# Substitutions in a minibinder against a SiaC family protein

A tryptophan near the C terminus of the target offers its broad indole ring to a binding site built largely from β-strands. The target is a SiaC family regulatory phosphoprotein domain-containing protein from Bacteroidota, and the binder is a helical minibinder of 65 residues. All structures are computed, and every statement about binding describes the predicted quality of the interface, with no experiment behind it.

Target sequence: MGTAYEIRINCNEQEKKVEDVLGLSSDDSSMGWSLTIEENSPQFSDALSIFFDLISNNLPKLNSVGIKTEMITFWYLYEYEQECNMEFWPEITKKIGDLGVILCISCWEK

Starting binder: MTPEERLEKMLGDIAKTERMIADLERAMEESGKATSKQHAKLAQLRHFLRMQKKRYEEAVARAAQ

This is the structural model for those sequences.
């Protein structure tokens, strides 16, 4: 795995309930629930919008099982060989901000 | 669970996350070159630890009121 987008929901005991609410099995259960969209995925360019829709469409149900937005993090995991540019368009940055979910960027050299 | 017991559990969770970070850092150092998965996991564990500590500090402050 190199460059990827990932969403994480930090939960200890609610992982199964989160899977039931979202209809998706966790990709990595070591810290709760997660979903990874890797660079080679056809969904990669839409990943943040996919994560936003997933959470916003299910937020009441997530709340009912004890998931608050402070437990949710969007990640851009970025592996670089040379200088690069990242662009986040206003439509998606506004949506993430309104949702109250943090966007984290982690960068490392290949 | 009493407020004191809750705070102690939060400290235990913090300590567990700190051990996971230390173990991962040791594994990354021993391999000579960290994998992309290790880099990502370390960043995420560090973020999680920061949030755990923030929640603990808030809980302590709330108990002091």
């Amino acid at each position: 795995m190199g460059t990827a987008y990932e969403i994480r929901i930090n939960c200890n005991e609610q992982e199964k309930k989160v899977e039931d609410v979202l209809g998706l099995s966790s990709d990595d259960s070591s810290m709760g629930w997660s979903l990874t969209i890797e660079e080679n995925s056809p969904q990669f360019s839409d990943a943040l919008s996919i994560f936003f829709d997933l959470i916003s469409n299910n937020l009441p149900k997530l709340n009912s099982v004890g998931i608050k937005t402070e437990m949710i993090t969007f990640w851009y995991l970025y592996e670089y060989e040379q200088e690069c540019n990242m662009e986040f368009w206003p439509e998606i940055t506004k949506k993430i901000g309104d949702l109250g979910v943090i966007l984290c960027i982690s960068c490392w050299e290949k | 669970m009493t407020p004191e017991e809750r705070l102690e559990k939060m400290l235990g969770d913090i300590a567990k996350t700190e051990r996971m970070i230390a173990d991962l850092e040791r594994a990354m150092e021993e391999s000579g070159k960290a994998t992309s998965k290790q880099h990502a996991k370390l960043a995420q564990l560090r973020h999680f630890l920061r949030m755990q500590k923030k929640r603990y500090e808030e809980a302590v402050a709330r108990a002091a009121q």

The starting binder lays helix 2 across the target's strands. Binder S36 and H39 rest against that tryptophan, W108, while binder A40 meets target L77, and binder A43, Q44 and H47 gather around target W75. Each variant is compared with the parent sequence, meaning the best design up to that point.

## The flanks of the site

M20R, in binder helix 1, leaves predicted affinity about the same. The methionine only grazes target S30, whereas the arginine donates a hydrogen bond to its backbone. That bond may be worth little more than the bonds to water it replaces, and M20 stays.

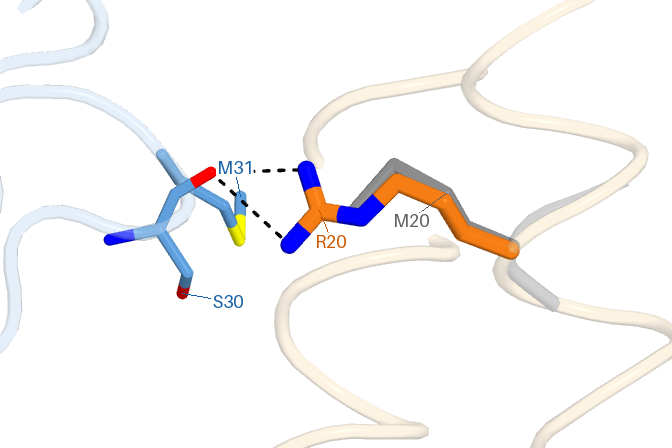
Binder M20R beside target S30 and M31, with the old side chain in gray, the new one in orange and target residues in blue. Here and below, any dashes link polar atoms that lie close in one sampled model; the discussion ignores those that don't recur across predictions.

R50M is neither favored nor disfavored by the calculation. Neither side chain keeps up a contact with the target from this helix 2 position, which probably explains why the charge is dispensable.

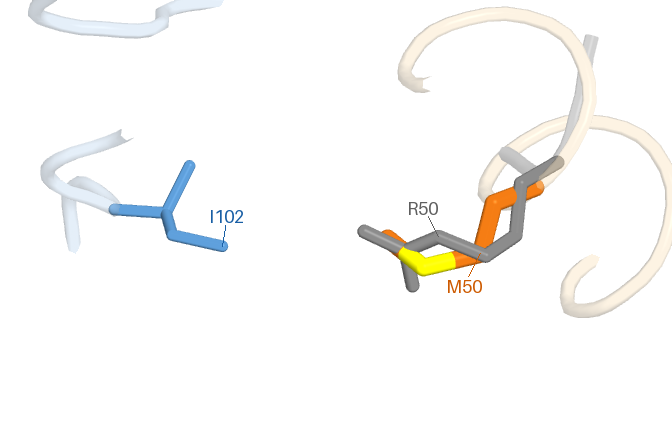
Binder R50M with target I102.

With R55Q, the design is about as likely to bind as before, by the model. Arginine and glutamine both merely brush target E70 and M71, so removing the positive charge breaks no established salt bridge.

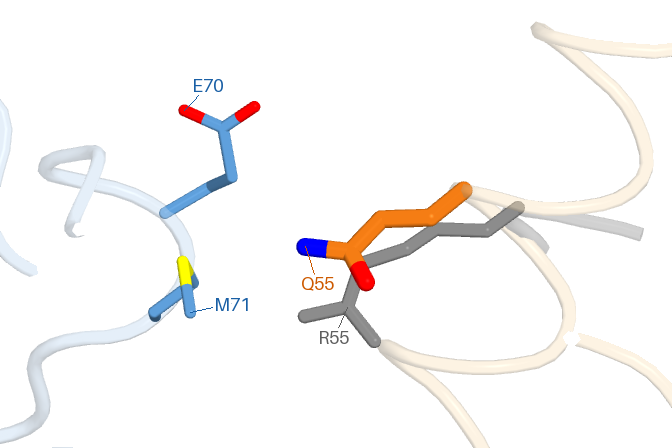
Binder R55Q with target E70 and M71.

L45E is expected to have little effect on affinity. The glutamate lies against target M31 as the leucine does, presumably through its methylene groups, and binder K33 gains a hydrogen bond to the backbone of target K110. The starting design remains the parent sequence.

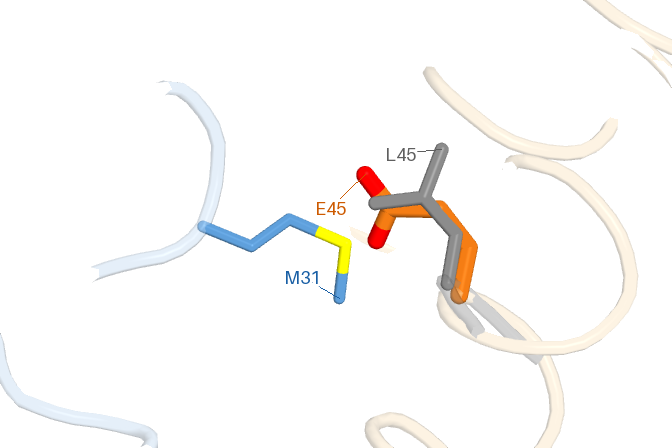
Binder L45E with target M31.

## Along helix 2, from target W108 to M31

S36I is predicted to destabilize the complex and is dropped. The serine touches target W108 and forms hydrogen bonds with target E79 and the backbone of target M1. Isoleucine has no hydroxyl for those bonds, and its β-branched shape may fit poorly here. The variant cannot be placed reliably, so no new contacts are available to test that explanation.

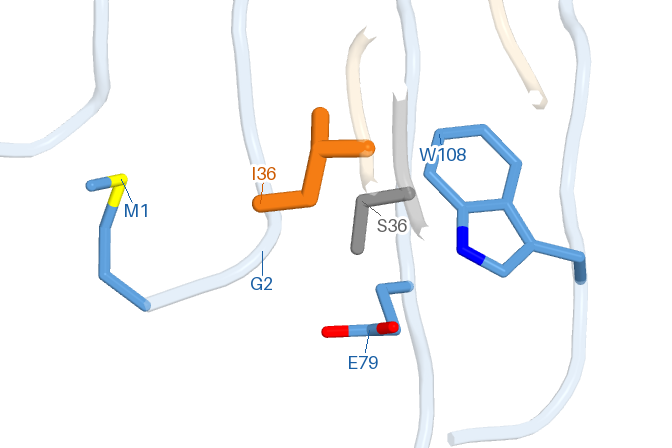
Binder S36I with target M1, G2, E79 and W108.

The F48N variant is expected to bind about as well as the parent sequence. The phenyl ring sits against target N10 and M31, which the smaller asparagine hardly reaches. This packing appears to contribute little, although F48 is retained.

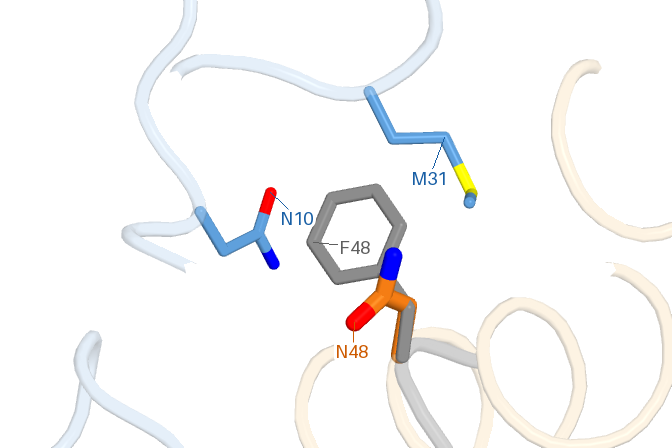
Binder F48N with target N10 and M31.

S36F is expected to enhance affinity, and the variant becomes the parent sequence. The serine's hydrogen bonds give way to a ring that packs against target G2, T3, A4, L77, E79 and W108. Elsewhere, binder H47 loses its hydrogen bond to target T73. Covering this broad patch, where small residues leave room beside leucine and tryptophan, probably outweighs the lost polar contacts.

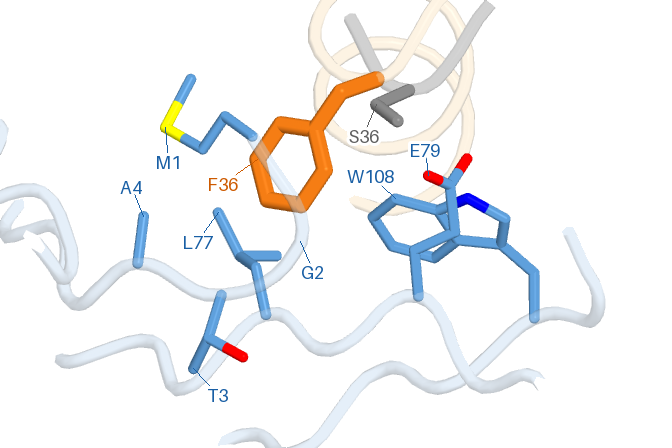
Binder S36F with target G2, T3, A4, L77, E79 and W108.

## The polar surface around target E6, N10 and D28

K41S makes no appreciable difference to predicted binding. The lysine's hydrogen bond to target S30 disappears, and the serine only skims target M31. Binder K37 meanwhile forms a salt bridge with target D28, which may offset the loss.

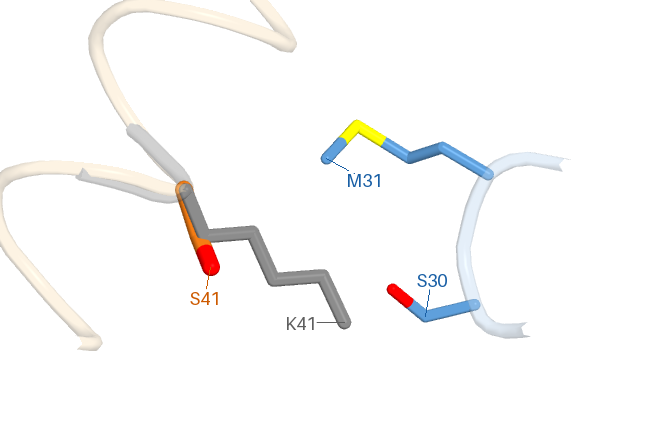
Binder K41S with target S30 and M31.

A40R is disfavored by the calculation and is not kept. The arginine preserves the alanine's contact with target L77 and adds a salt bridge to target E6. Binder H47 regains its bond to target T73, while binder K41 loses its bond to target S30. These contacts do not readily explain the result, though a long, charged side chain may be crowded where the helix lies close to the sheet.

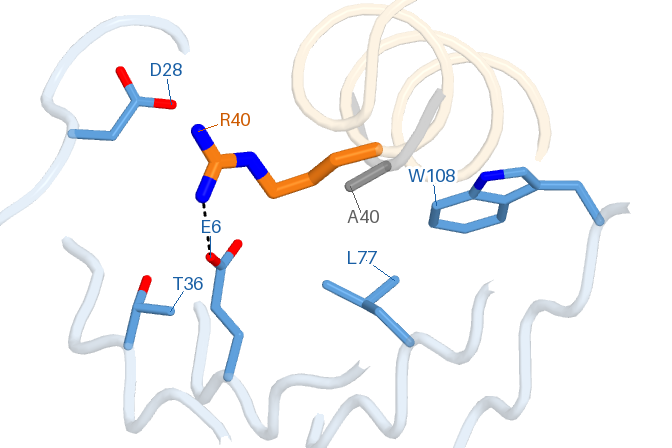
Binder A40R with target E6, D28, T36, L77 and W108.

For F48R, the predicted stability of the complex is essentially unchanged. Arginine replaces the ring's packing against target N10 with a hydrogen bond, and it both touches target M31 and bonds to its backbone. Binder K41 also settles against that methionine. Since phenylalanine, asparagine and arginine fare alike, binder position 48 seems permissive, and the parent sequence stands.

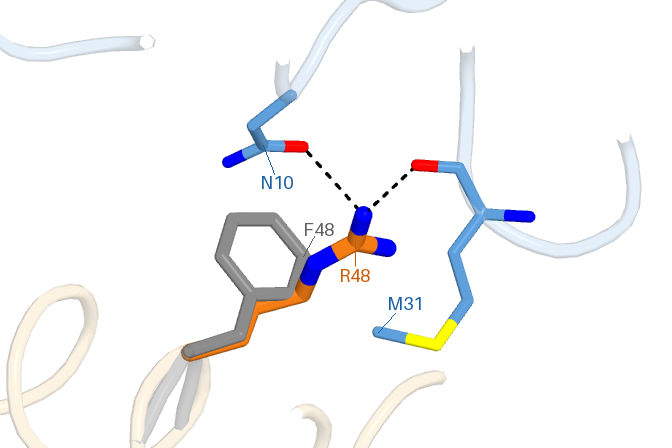
Binder F48R with target N10 and M31.

The K41R variant is expected to be a stronger binder, and the substitution is carried forward with S36F. In place of the lysine's hydrogen bond to target S30, the arginine forms salt bridges with target E6 and D28. It also lies against target R8, bringing like charges close, and binder F48 loses its packing against target M31. The wide guanidinium group can engage both carboxylates, which likely more than repays these costs.

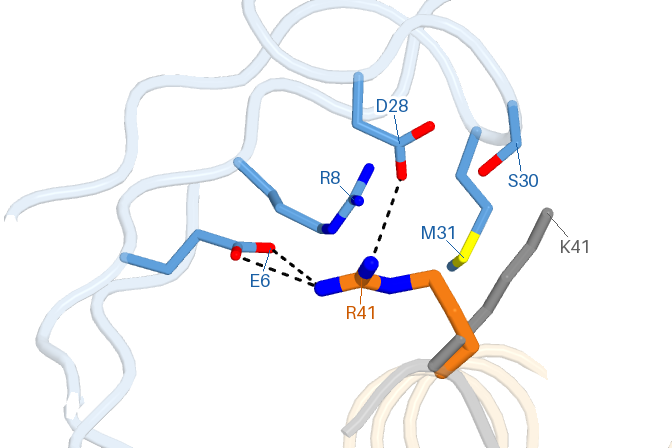
Binder K41R with target E6, R8, D28, S30 and M31.

## The ends of the site, at target E70 and W108

R55K yields a design no more or less likely to bind, by the model. In this parent sequence the arginine has no lasting contact with the target, whereas the lysine forms a salt bridge with target E70. An ion pair at the rim is probably well screened by water, consistent with the equally neutral result for glutamine.

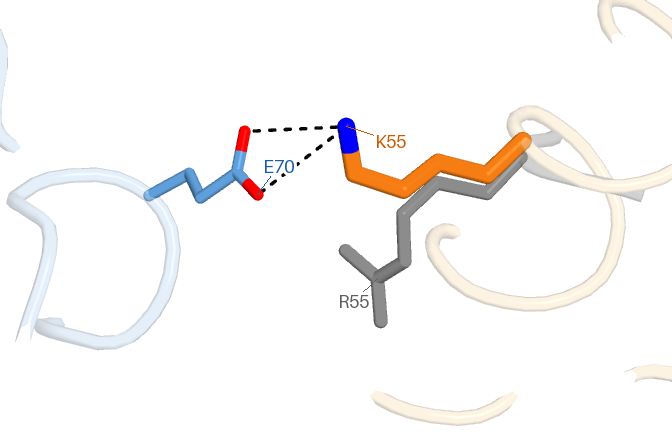
Binder R55K with target E70.

F36L is expected to reduce affinity sharply. Leucine still reaches target G2, E79 and W108 but gives up the ring's contacts with T3, A4 and L77, and binder H47 comes away from target C104. Together with the isoleucine result, this suggests that hydrophobicity alone is insufficient and that the patch rewards the reach and flatness of a ring.

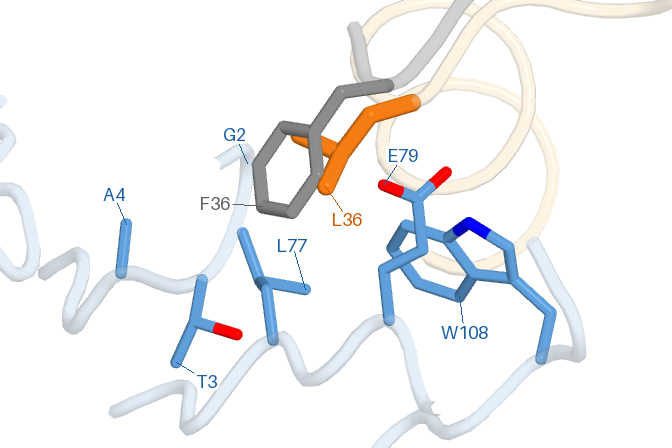
Binder F36L with target G2, T3, A4, L77, E79 and W108.

With F36Y, the design is less likely to bind, by the model. Tyrosine keeps the contacts with target G2, E79 and W108, adds one with M1 and forms a hydrogen bond to the backbone of A4. It no longer packs against target T3, A4 or L77. Accommodating the hydroxyl may shift the ring off that surface, and F36 stays in the parent sequence.

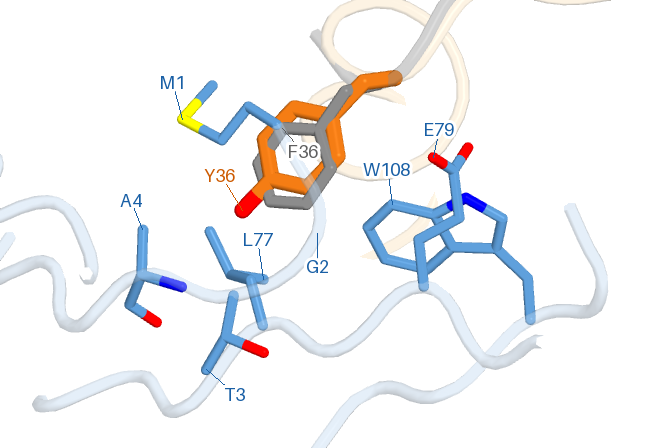
Binder F36Y with target M1, G2, T3, A4, L77, E79 and W108.

## Helix 1 and the target loop at N12 and E13

D13Y is predicted to stabilize the complex and joins the parent sequence. The aspartate makes no persistent contact, while the tyrosine lies against target N12 and E13 and forms a hydrogen bond with the latter. Binder K9 also gains a salt bridge to target E13. On helix 2, binder F48 returns to target M31, and binder H47 recovers its bond to target T73 but loses contact with C104. The benefit may come from the new packing, from removing a negative charge near a glutamate, or from both.

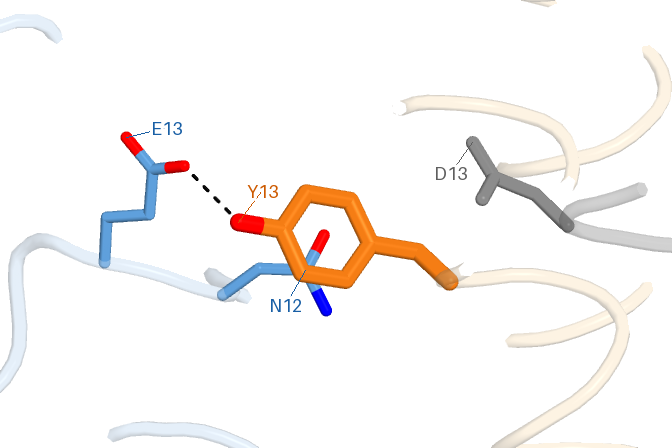
Binder D13Y with target N12 and E13.

Y13F is about neutral in the calculation, so the tyrosine is kept. Phenylalanine covers target N12 and E13 in the same way but cannot form the hydrogen bond. The hydroxyl therefore seems unnecessary for the advantage over aspartate.

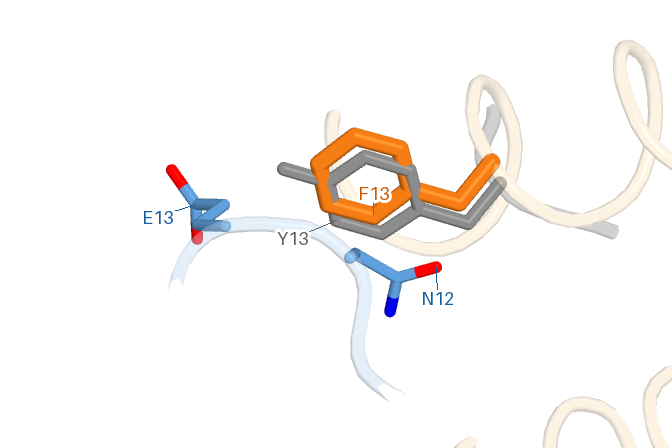
Binder Y13F with target N12 and E13.

## The interface as a whole

The best design is D13Y+S36F+K41R, which is expected to be a much stronger binder than the starting design and has a confidently predicted interface.

Final binder: MTPEERLEKMLGYIAKTERMIADLERAMEESGKATFKQHARLAQLRHFLRMQKKRYEEAVARAAQ

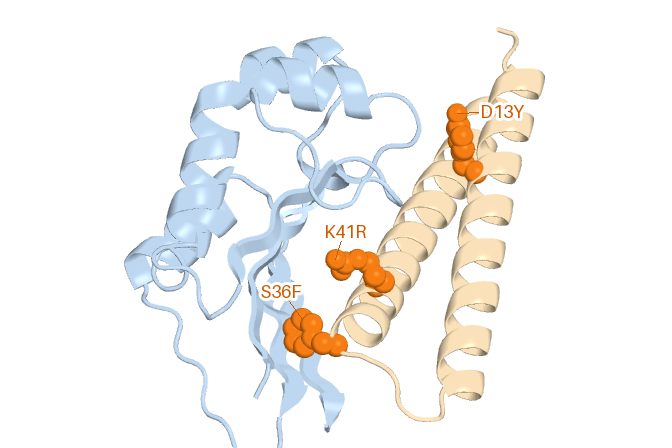
The final complex, with the target in pale blue, the binder in pale orange and the side chains of D13Y+S36F+K41R as orange spheres.

The predictions favor phenylalanine at binder position 36, spanning the target patch from G2, T3 and A4 to L77, E79 and W108. They favor arginine at binder position 41, pairing with target E6 and D28, and an aromatic ring, either tyrosine or phenylalanine, at binder position 13 against target N12 and E13. Binder H39, A43, Q44 and H47 cover the target's W108 and W75 in both the starting and final designs, but no variant tests what those positions need.

The substitutions to avoid, by the model, are isoleucine, leucine or tyrosine at binder position 36 and arginine in place of the small alanine at position 40. Binder positions 20, 45, 48, 50 and 55 tolerate the substitutions tried without benefiting from them. An added hydrogen bond or a lone salt bridge is a poor guide to predicted affinity at this site, where the gains accompany well-fitted rings and a positive charge placed between acidic side chains.